The target was a UspA domain protein from Desulfurivibrio, a member of the universal stress protein family.

Target sequence, possibly one domain of the protein: MNFLVPHDGSEHAFRALEEAVKLSQKLGGETNIEVLIVVPDLCLVDVGIDECNIITNTLYKEAQGIKAKINEKLASLGTKAEVRIEAGSEVDSILKCADGCQADFIVIGAAGKHGSGRGRLGSVADKVVSKSDRSVMIIR

Starting nanobody (VHH) sequence: QVQLVESGGGLVQVGGSLRLSCVVSGSIFGLGAIGWYRQAPGKRREMVADIIDEGNIDYAGSVKGRFTISRDNAKKTSYLQMNNVKPEDTGVYYCRLLDRGTYWGQGTQVTVSS

Predicted starting complex, target first:
């Protein structure tokens, strides 16, 4: 049983990770959890190369900080998981990673960056649900 | 077009040392975050070491204290110094770059013999 947990450092993403760990422990047997952090490309074409490198390196350092927090959380839960950082489009990277690790479930937080209506799915979660060939668990 | 070429692999005796190099070409945004992964026979590819700068280096627990990652931005090259190698270090070593995308080299074989 393979779980993929996309993670952006948000509280909802940590709740999704906790639920995946709980499910893995209850199922017993061979279960694997993989955590994916996606670093989006925020560089505009018209931005200078040096400014783009500064922005990109800042985002990678932030992702490493999130990875460190995830590893601390996993240790406190008594679980090991591979935590990967990839760069690219968030939804496409999640779907590609789900195929690469043969995920049985994508376990994703319902919200994170949504700045609108209560009860609505965040844009990443909504698109993953719509485009995934794999089962998706939404964690509220 | 971004290309990553690994070199320096080969046969090394247990307890020996080996230095891997990864040269990045075609990148227009510099070296980004660069790292080394490995895949042993019958195992998944795993992270070995990753570097953004001297203050932001991450090592797998199994290699910490034995391996050292470094980078030379002027040459767009990353190095992996492998010291006190063990049989479990045998595998194909891949360079990976995060620079507005994820890029992989084709790998270099490291074989640790007793």
């Amino acid at each position: 049983m393979n779980f993929l947990v996309p993670h952006d450092g948000s509280e909802h993403a940590f709740r999704a990770l906790e639920e995946a760990v709980k499910l893995s422990q209850k199922l017993g047997g061979e279960t694997n959890i993989e955590v994916l952090i996606v670093v989006p490309d925020l560089c505009l074409v018209d931005v200078g190369i040096d400014e783009c490198n500064i922005i990109t390196n800042t985002l990678y350092k932030e992702a490493q900080g999130i990875k460190a927090k995830i590893n601390e959380k996993l240790a406190s839960l008594g679980t090991k998981a591979e935590v990967r950082i990839e760069a690219g489009s968030e939804v496409d990277s999640i779907l590609k990673c789900a195929d690469g690790c043969q995920a049985d479930f994508i376990v994703i937080g319902a919200a994170g960056k949504h700045g609108s209506g209560r009860g609505r799915l965040g844009s990443v979660a909504d698109k993953v649900v719509s485009k995934s060939d794999r089962s998706v668990m939404i964690i509220r | 077009q971004v290309q990553l070429v690994e070199s320096g692999g080969g046969l090394v005796q247990v307890g020996g040392s080996l230095r891997l190099s990864c040269v990045v070409s075609g990148s227009i945004f510099g070296l980004g975050a660069i790292g080394w992964y490995r895949q042993a026979p019958g195992k998944r590819r795993e992270m070995v070491a990753d570097i953004i700068d001297e203050g932001n280096i991450d090592y797998a627990g199994s290699v910490k204290g034995r391996f050292t990652i470094s980078r030379d931005n002027a040459k767009k090259t990353s190095y992996l110094q492998m010291n006190n190698v063990k049989p479990e270090d045998t595998g194909v070593y891949y360079c990976r770059l995060l620079d507005r995308g994820t890029y992989w080299g084709q790998g270099t074989q490291v074989t640790v013999s007793s």

The site combined a helical face running from I49 to K67, which included Y60, K61 and Q64, with the strand residues I85, E86 and A87 and a loop bearing D41 and C43. The starting nanobody reached it with all three CDRs, while its framework residue R44 formed a salt bridge with target E34. Numbering is sequential along each chain and follows no antibody scheme. All structures and binding outcomes described here were computed, not measured. Each design was made from, and compared with, the best one so far, called the incumbent.

The first mutation, F29S in CDR1, replaced a phenylalanine that rested against target C52 and hydrogen-bonded through its backbone to target N53. Predicted binding was improved, and the design became the incumbent. Serine kept the bond to N53 and gave up the C52 contact, which suggested that a small polar residue suited this spot better than an aromatic ring.

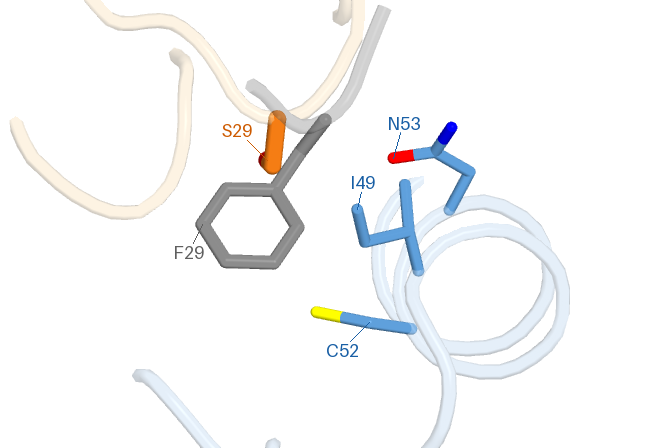
F29S is shown with the old side chain in gray, the new one in orange and target residues I49, C52 and N53 in blue. Dashes in these pictures mark polar contacts in a single prediction; the text follows the consensus of the predictions, so the two can differ.

In CDR2, N56H changed an asparagine that lay against target K61. The mutation was predicted to stabilize the complex and was carried forward. Histidine still touched K61, and its ring may have offered a broader surface to the lysine's aliphatic stem. Elsewhere, binder Y37 gained contact with target R84 and binder D50 lost a hydrogen bond to target Q64, so the benefit may not have been purely local.

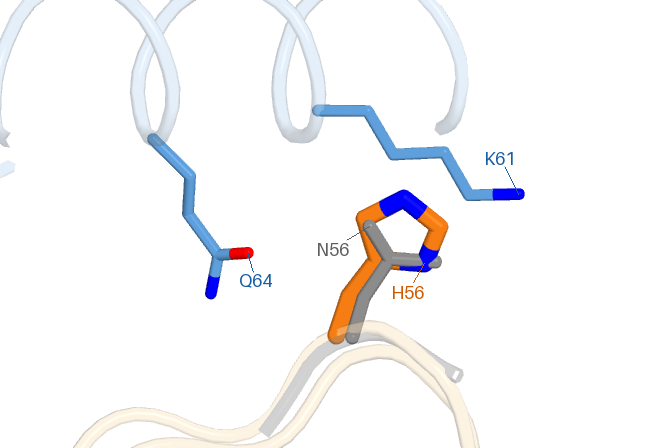
N56H is shown with target residues K61 and Q64.

G55S added a side chain to the neighboring CDR2 glycine, which had no consistent contact with the target. This design was a far poorer predicted binder and was dropped. It could not be placed reliably on the target, and the glycine's contacts offered no explanation.

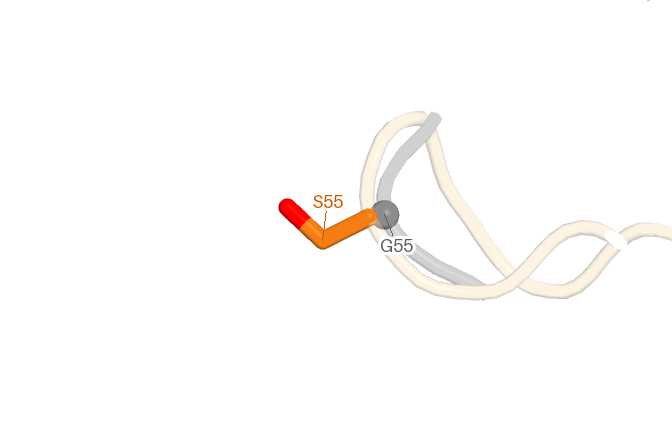
G55S is shown with no target residue near enough to be drawn.

L98Y altered a CDR3 leucine that nestled against target Y60, I85, E86 and A87 and made a backbone hydrogen bond to Y60. Predicted binding was greatly reduced, so leucine stayed. No dependable binding geometry emerged, perhaps because tyrosine was too large for the space between helix and strand.

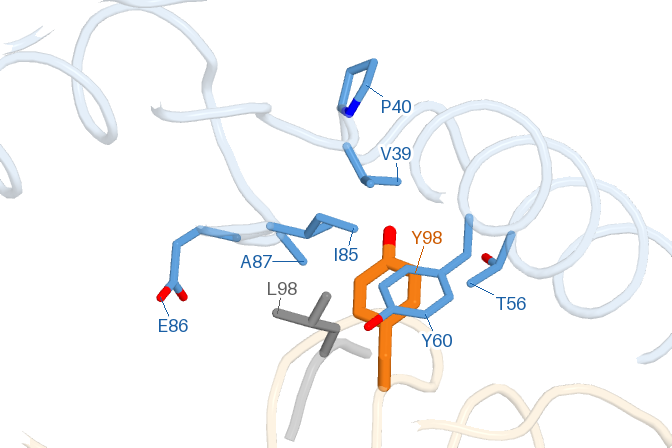
L98Y is shown with target residues V39, P40, T56, Y60, I85, E86 and A87.

Also in CDR3, R100Y replaced an arginine that touched target D41, C43 and C52, with a salt bridge to D41 and a backbone hydrogen bond to target Y60. The mutation was predicted to impair binding severely and was rejected. The variant's placement was uncertain, but a neutral, rigid tyrosine would be unlikely to replace a flexible cation beside D41.

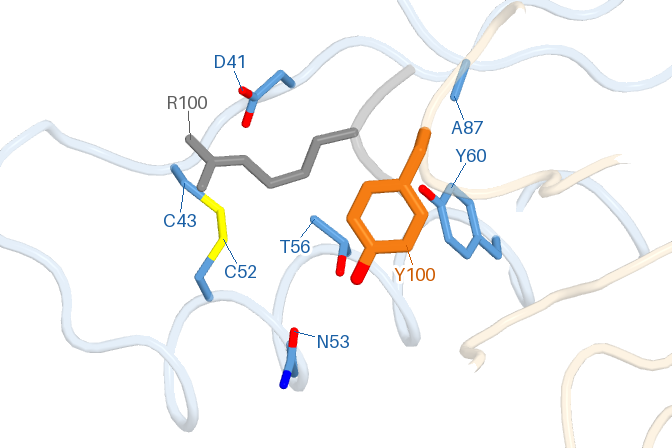
R100Y is laid onto the earlier design's pose, with target residues D41, C43, C52, N53, T56, Y60 and A87.

R96W exchanged another CDR3 arginine, this one hydrogen-bonded to the backbone of target I85. It was predicted to be very harmful, and the incumbent stood. No convincing complex was obtained. A bulky indole probably could not reproduce the arginine's polar contact with the strand.

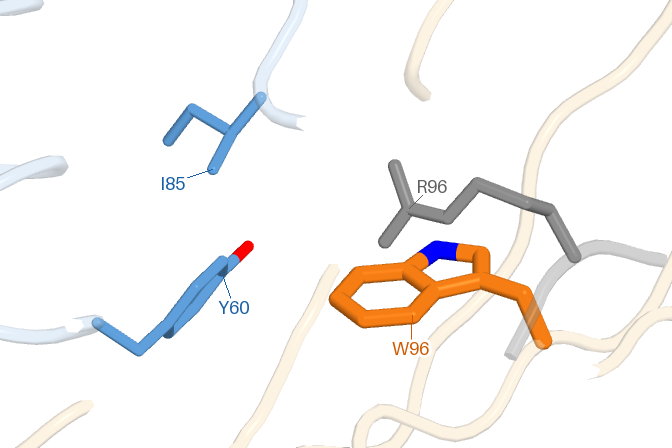
R96W is shown with target residues Y60 and I85.

I57Y enlarged a CDR2 isoleucine that only grazed target Q64. Predicted binding was sharply reduced, and the mutation was discarded. The variant had no well-defined position on the target. So slight a contact did not explain the loss, though the isoleucine may have supported the shape of CDR2.

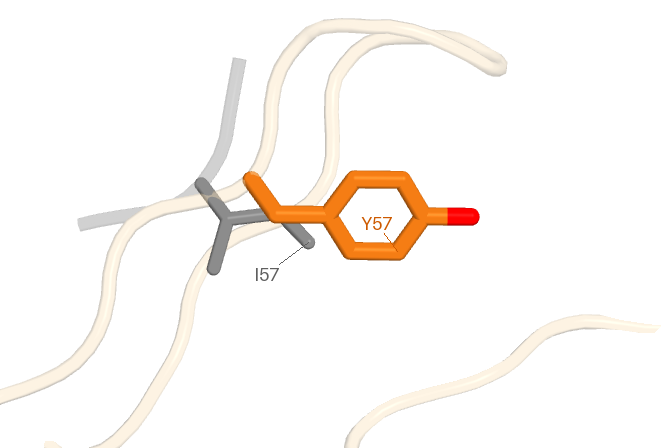
I57Y is shown with no target residue close enough to be drawn.

I52S shortened a CDR2 isoleucine that packed against target Y60, K61 and Q64. The mutation was predicted to destabilize the complex greatly and was not kept. No reliable arrangement was found, plausibly because serine lacked the nonpolar surface needed to cover that part of the helix.

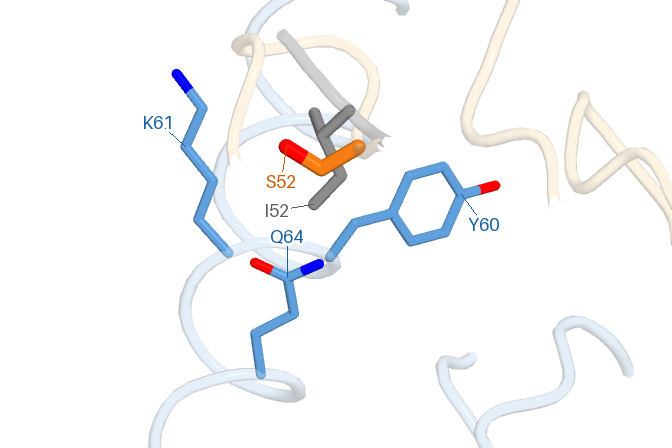
I52S is laid onto the earlier design's pose, with target residues Y60, K61 and Q64.

A33M lengthened a CDR1 alanine that touched target Y60. The design was a better predicted binder and became the incumbent, now carrying F29S, N56H and A33M. Methionine retained Y60 and also reached target Q64 and I85, probably filling space between helix and strand. Binder R96 gained a salt bridge to target E86. Meanwhile, binder Y37 and R44 lost contact with target R84 and N32, respectively, and binder L98 lost its backbone bond to Y60.

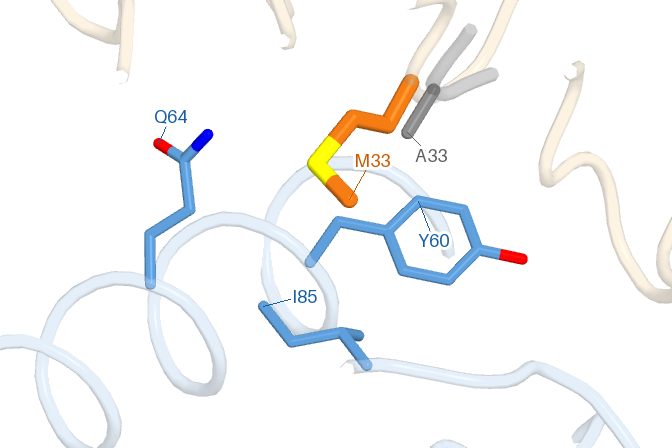
A33M is shown with target residues Y60, Q64 and I85.

L98I swapped the CDR3 leucine, still lying against target Y60, I85, E86 and A87, for its isomer. Predicted binding was reduced, and leucine was retained. Isoleucine touched the same residues, so the contacts alone did not account for the difference. Together with L98Y, the result suggested that this position was sensitive to shape as well as size.

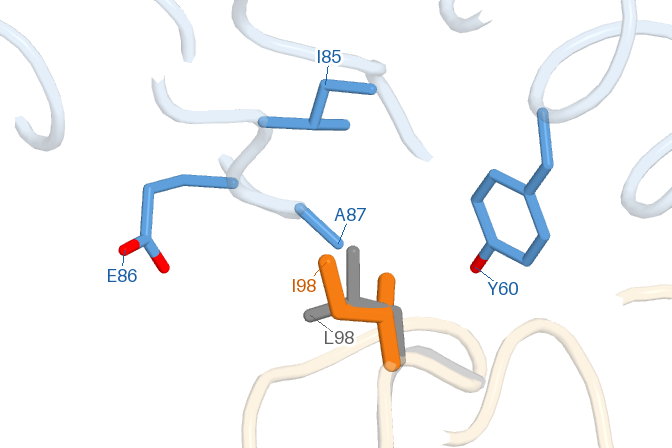
L98I is shown with target residues Y60, I85, E86 and A87.

G30A added a methyl group to a CDR1 glycine that brushed target N53. Predicted binding was essentially unchanged, and the incumbent remained. Alanine made similarly faint contact, while binder S29 lost its backbone hydrogen bond to N53, implying that this bond contributed little.

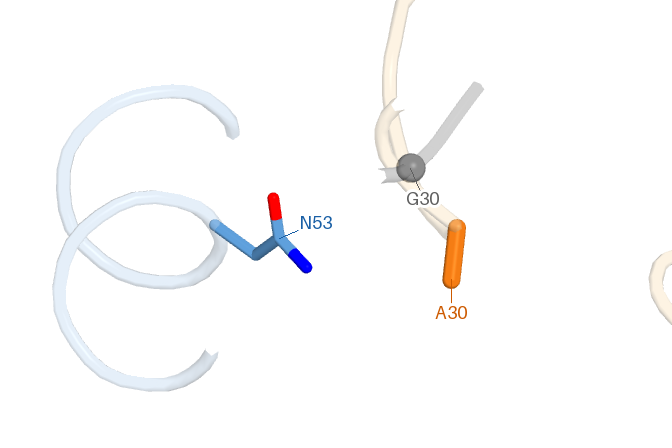
G30A is shown with target residue N53.

G55S was then made on the incumbent containing M33, where the CDR2 glycine still had no lasting target contact. This time it was predicted to be harmless, though it was not adopted. Serine did not engage the target either. The two backgrounds differed only by A33M, so the methionine may have made the complex more tolerant, or the earlier loss may have reflected uncertainty in the prediction.

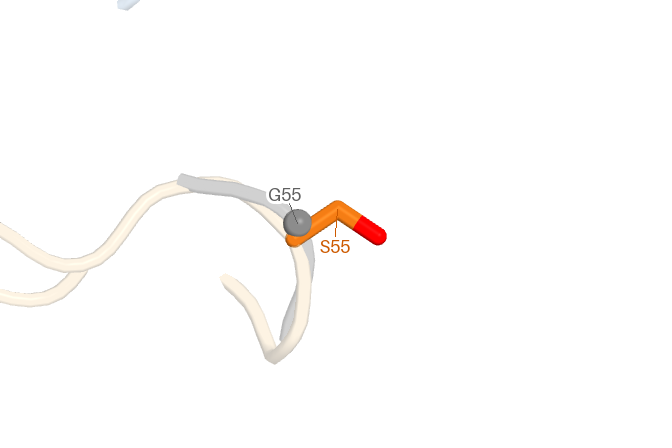
G55S is shown without target residues, none being close enough to draw.

In CDR3, G101M put a long side chain on a glycine that lightly touched target Y60 and A87. The design was about as good a predicted binder as the incumbent, which stayed. Methionine merely skimmed A87 and apparently found no pocket to fill.

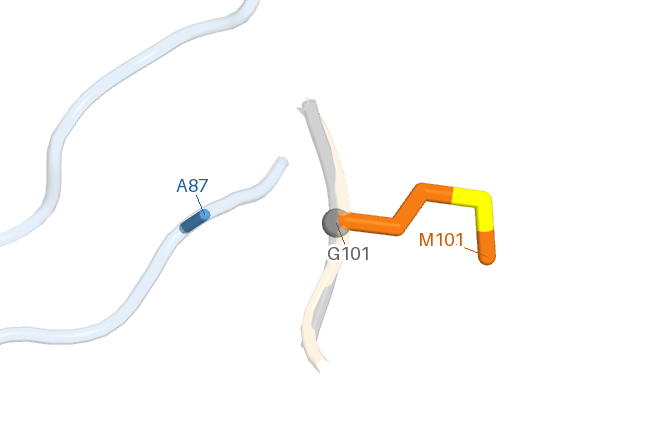
G101M is shown with target residue A87.

I52S was also repeated in the M33 background, with the isoleucine still against target Y60, K61 and Q64. It was again predicted to be very harmful and was rejected. Once more the binder could not be positioned with confidence, suggesting that M33 could not substitute for the packing of I52.

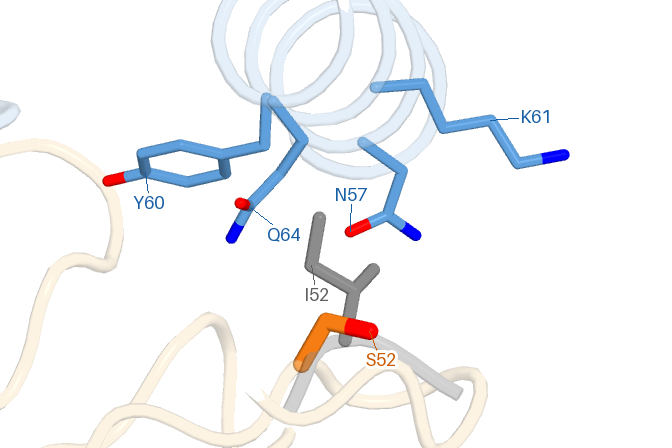
I52S is shown with target residues N57, Y60, K61 and Q64.

I52Y put an aromatic ring in place of the same isoleucine beside target Y60, K61 and Q64. Predicted binding was greatly reduced, and isoleucine stayed. This variant also lacked a trustworthy bound structure. Tyrosine probably crowded a space that serine underfilled.

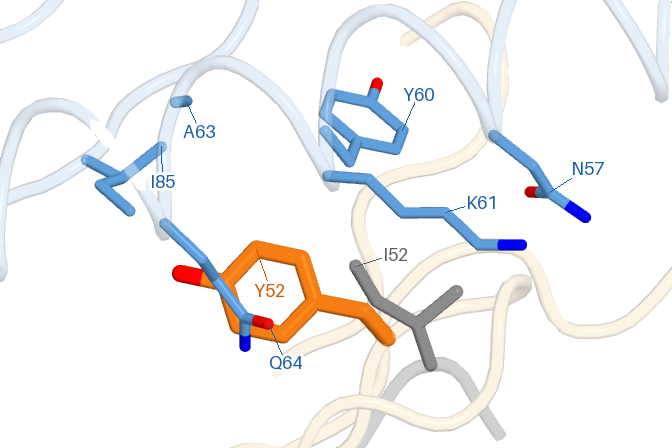
I52Y is laid onto the earlier design's pose, with target residues N57, Y60, K61, A63, Q64 and I85.

M33P replaced the CDR1 methionine that spanned target Y60, Q64 and I85. It was predicted to destabilize the complex strongly and was dropped. Proline touched only the target helix, at T56, N57 and Y60. Binder D50 and R96 gained hydrogen bonds to Y60, but R96 lost its salt bridge to target E86, and binder I52 and L98 lost contact with target Q64 and I85, respectively. The short, constrained proline seemed to shift the interface and loosen its hold on the strand.

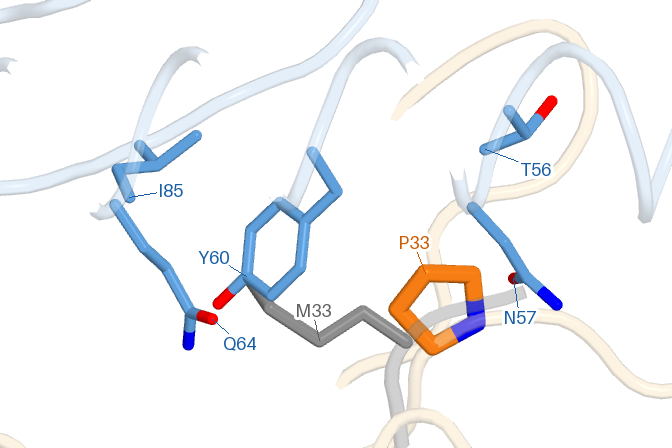
M33P is shown with target residues T56, N57, Y60, Q64 and I85.

S29D introduced a charge at the CDR1 serine, which in this incumbent touched target I49 and hydrogen-bonded to target N53 through both backbone and side chain. Predicted binding was about the same, so serine was kept. Aspartate held the I49 contact but lost the bonds to N53, again suggesting that they were dispensable.

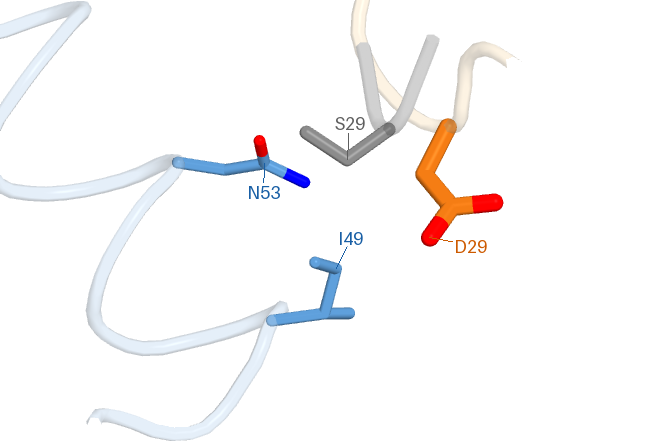
S29D is shown with target residues I49 and N53.

The best design overall carried F29S, N56H and A33M. It was a far better predicted binder than the starting nanobody, although its interface was modelled with only moderate confidence.

Final sequence: QVQLVESGGGLVQVGGSLRLSCVVSGSISGLGMIGWYRQAPGKRREMVADIIDEGHIDYAGSVKGRFTISRDNAKKTSYLQMNNVKPEDTGVYYCRLLDRGTYWGQGTQVTVSS

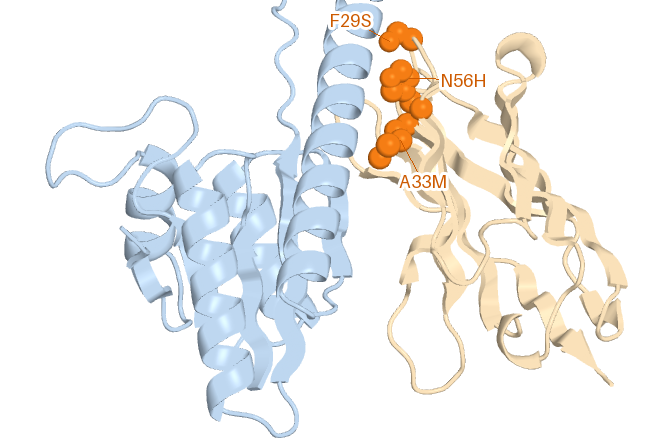
The whole final complex is shown with the target in pale blue, the binder in pale orange and the side chains that differ from the start as orange spheres.

The predictions favored a binder that covered target Y60 and the adjoining helix and strand with closely fitted nonpolar side chains: a long, flexible methionine at 33, isoleucine at 52 and leucine at 98. Around that core, they favored binder R96 beside target I85 and E86, R100 beside target D41, and H56 against target K61. Salt bridges from binder R44, D53 and D58 to target E34, K61 and K67, respectively, appeared in both the starting and final models but were never tested. At binder position 29, serine was preferred to phenylalanine, and aspartate did about as well as serine.

The changes to avoid, according to the predictions, were tyrosine at binder positions 52, 57, 98 or 100, tryptophan at 96, serine at 52, isoleucine at 98 and proline at 33. The side chains tried at binder glycines 30, 55 and 101 brought no predicted gain, and glycine remained the safer choice at 55, where serine was tolerated only alongside M33.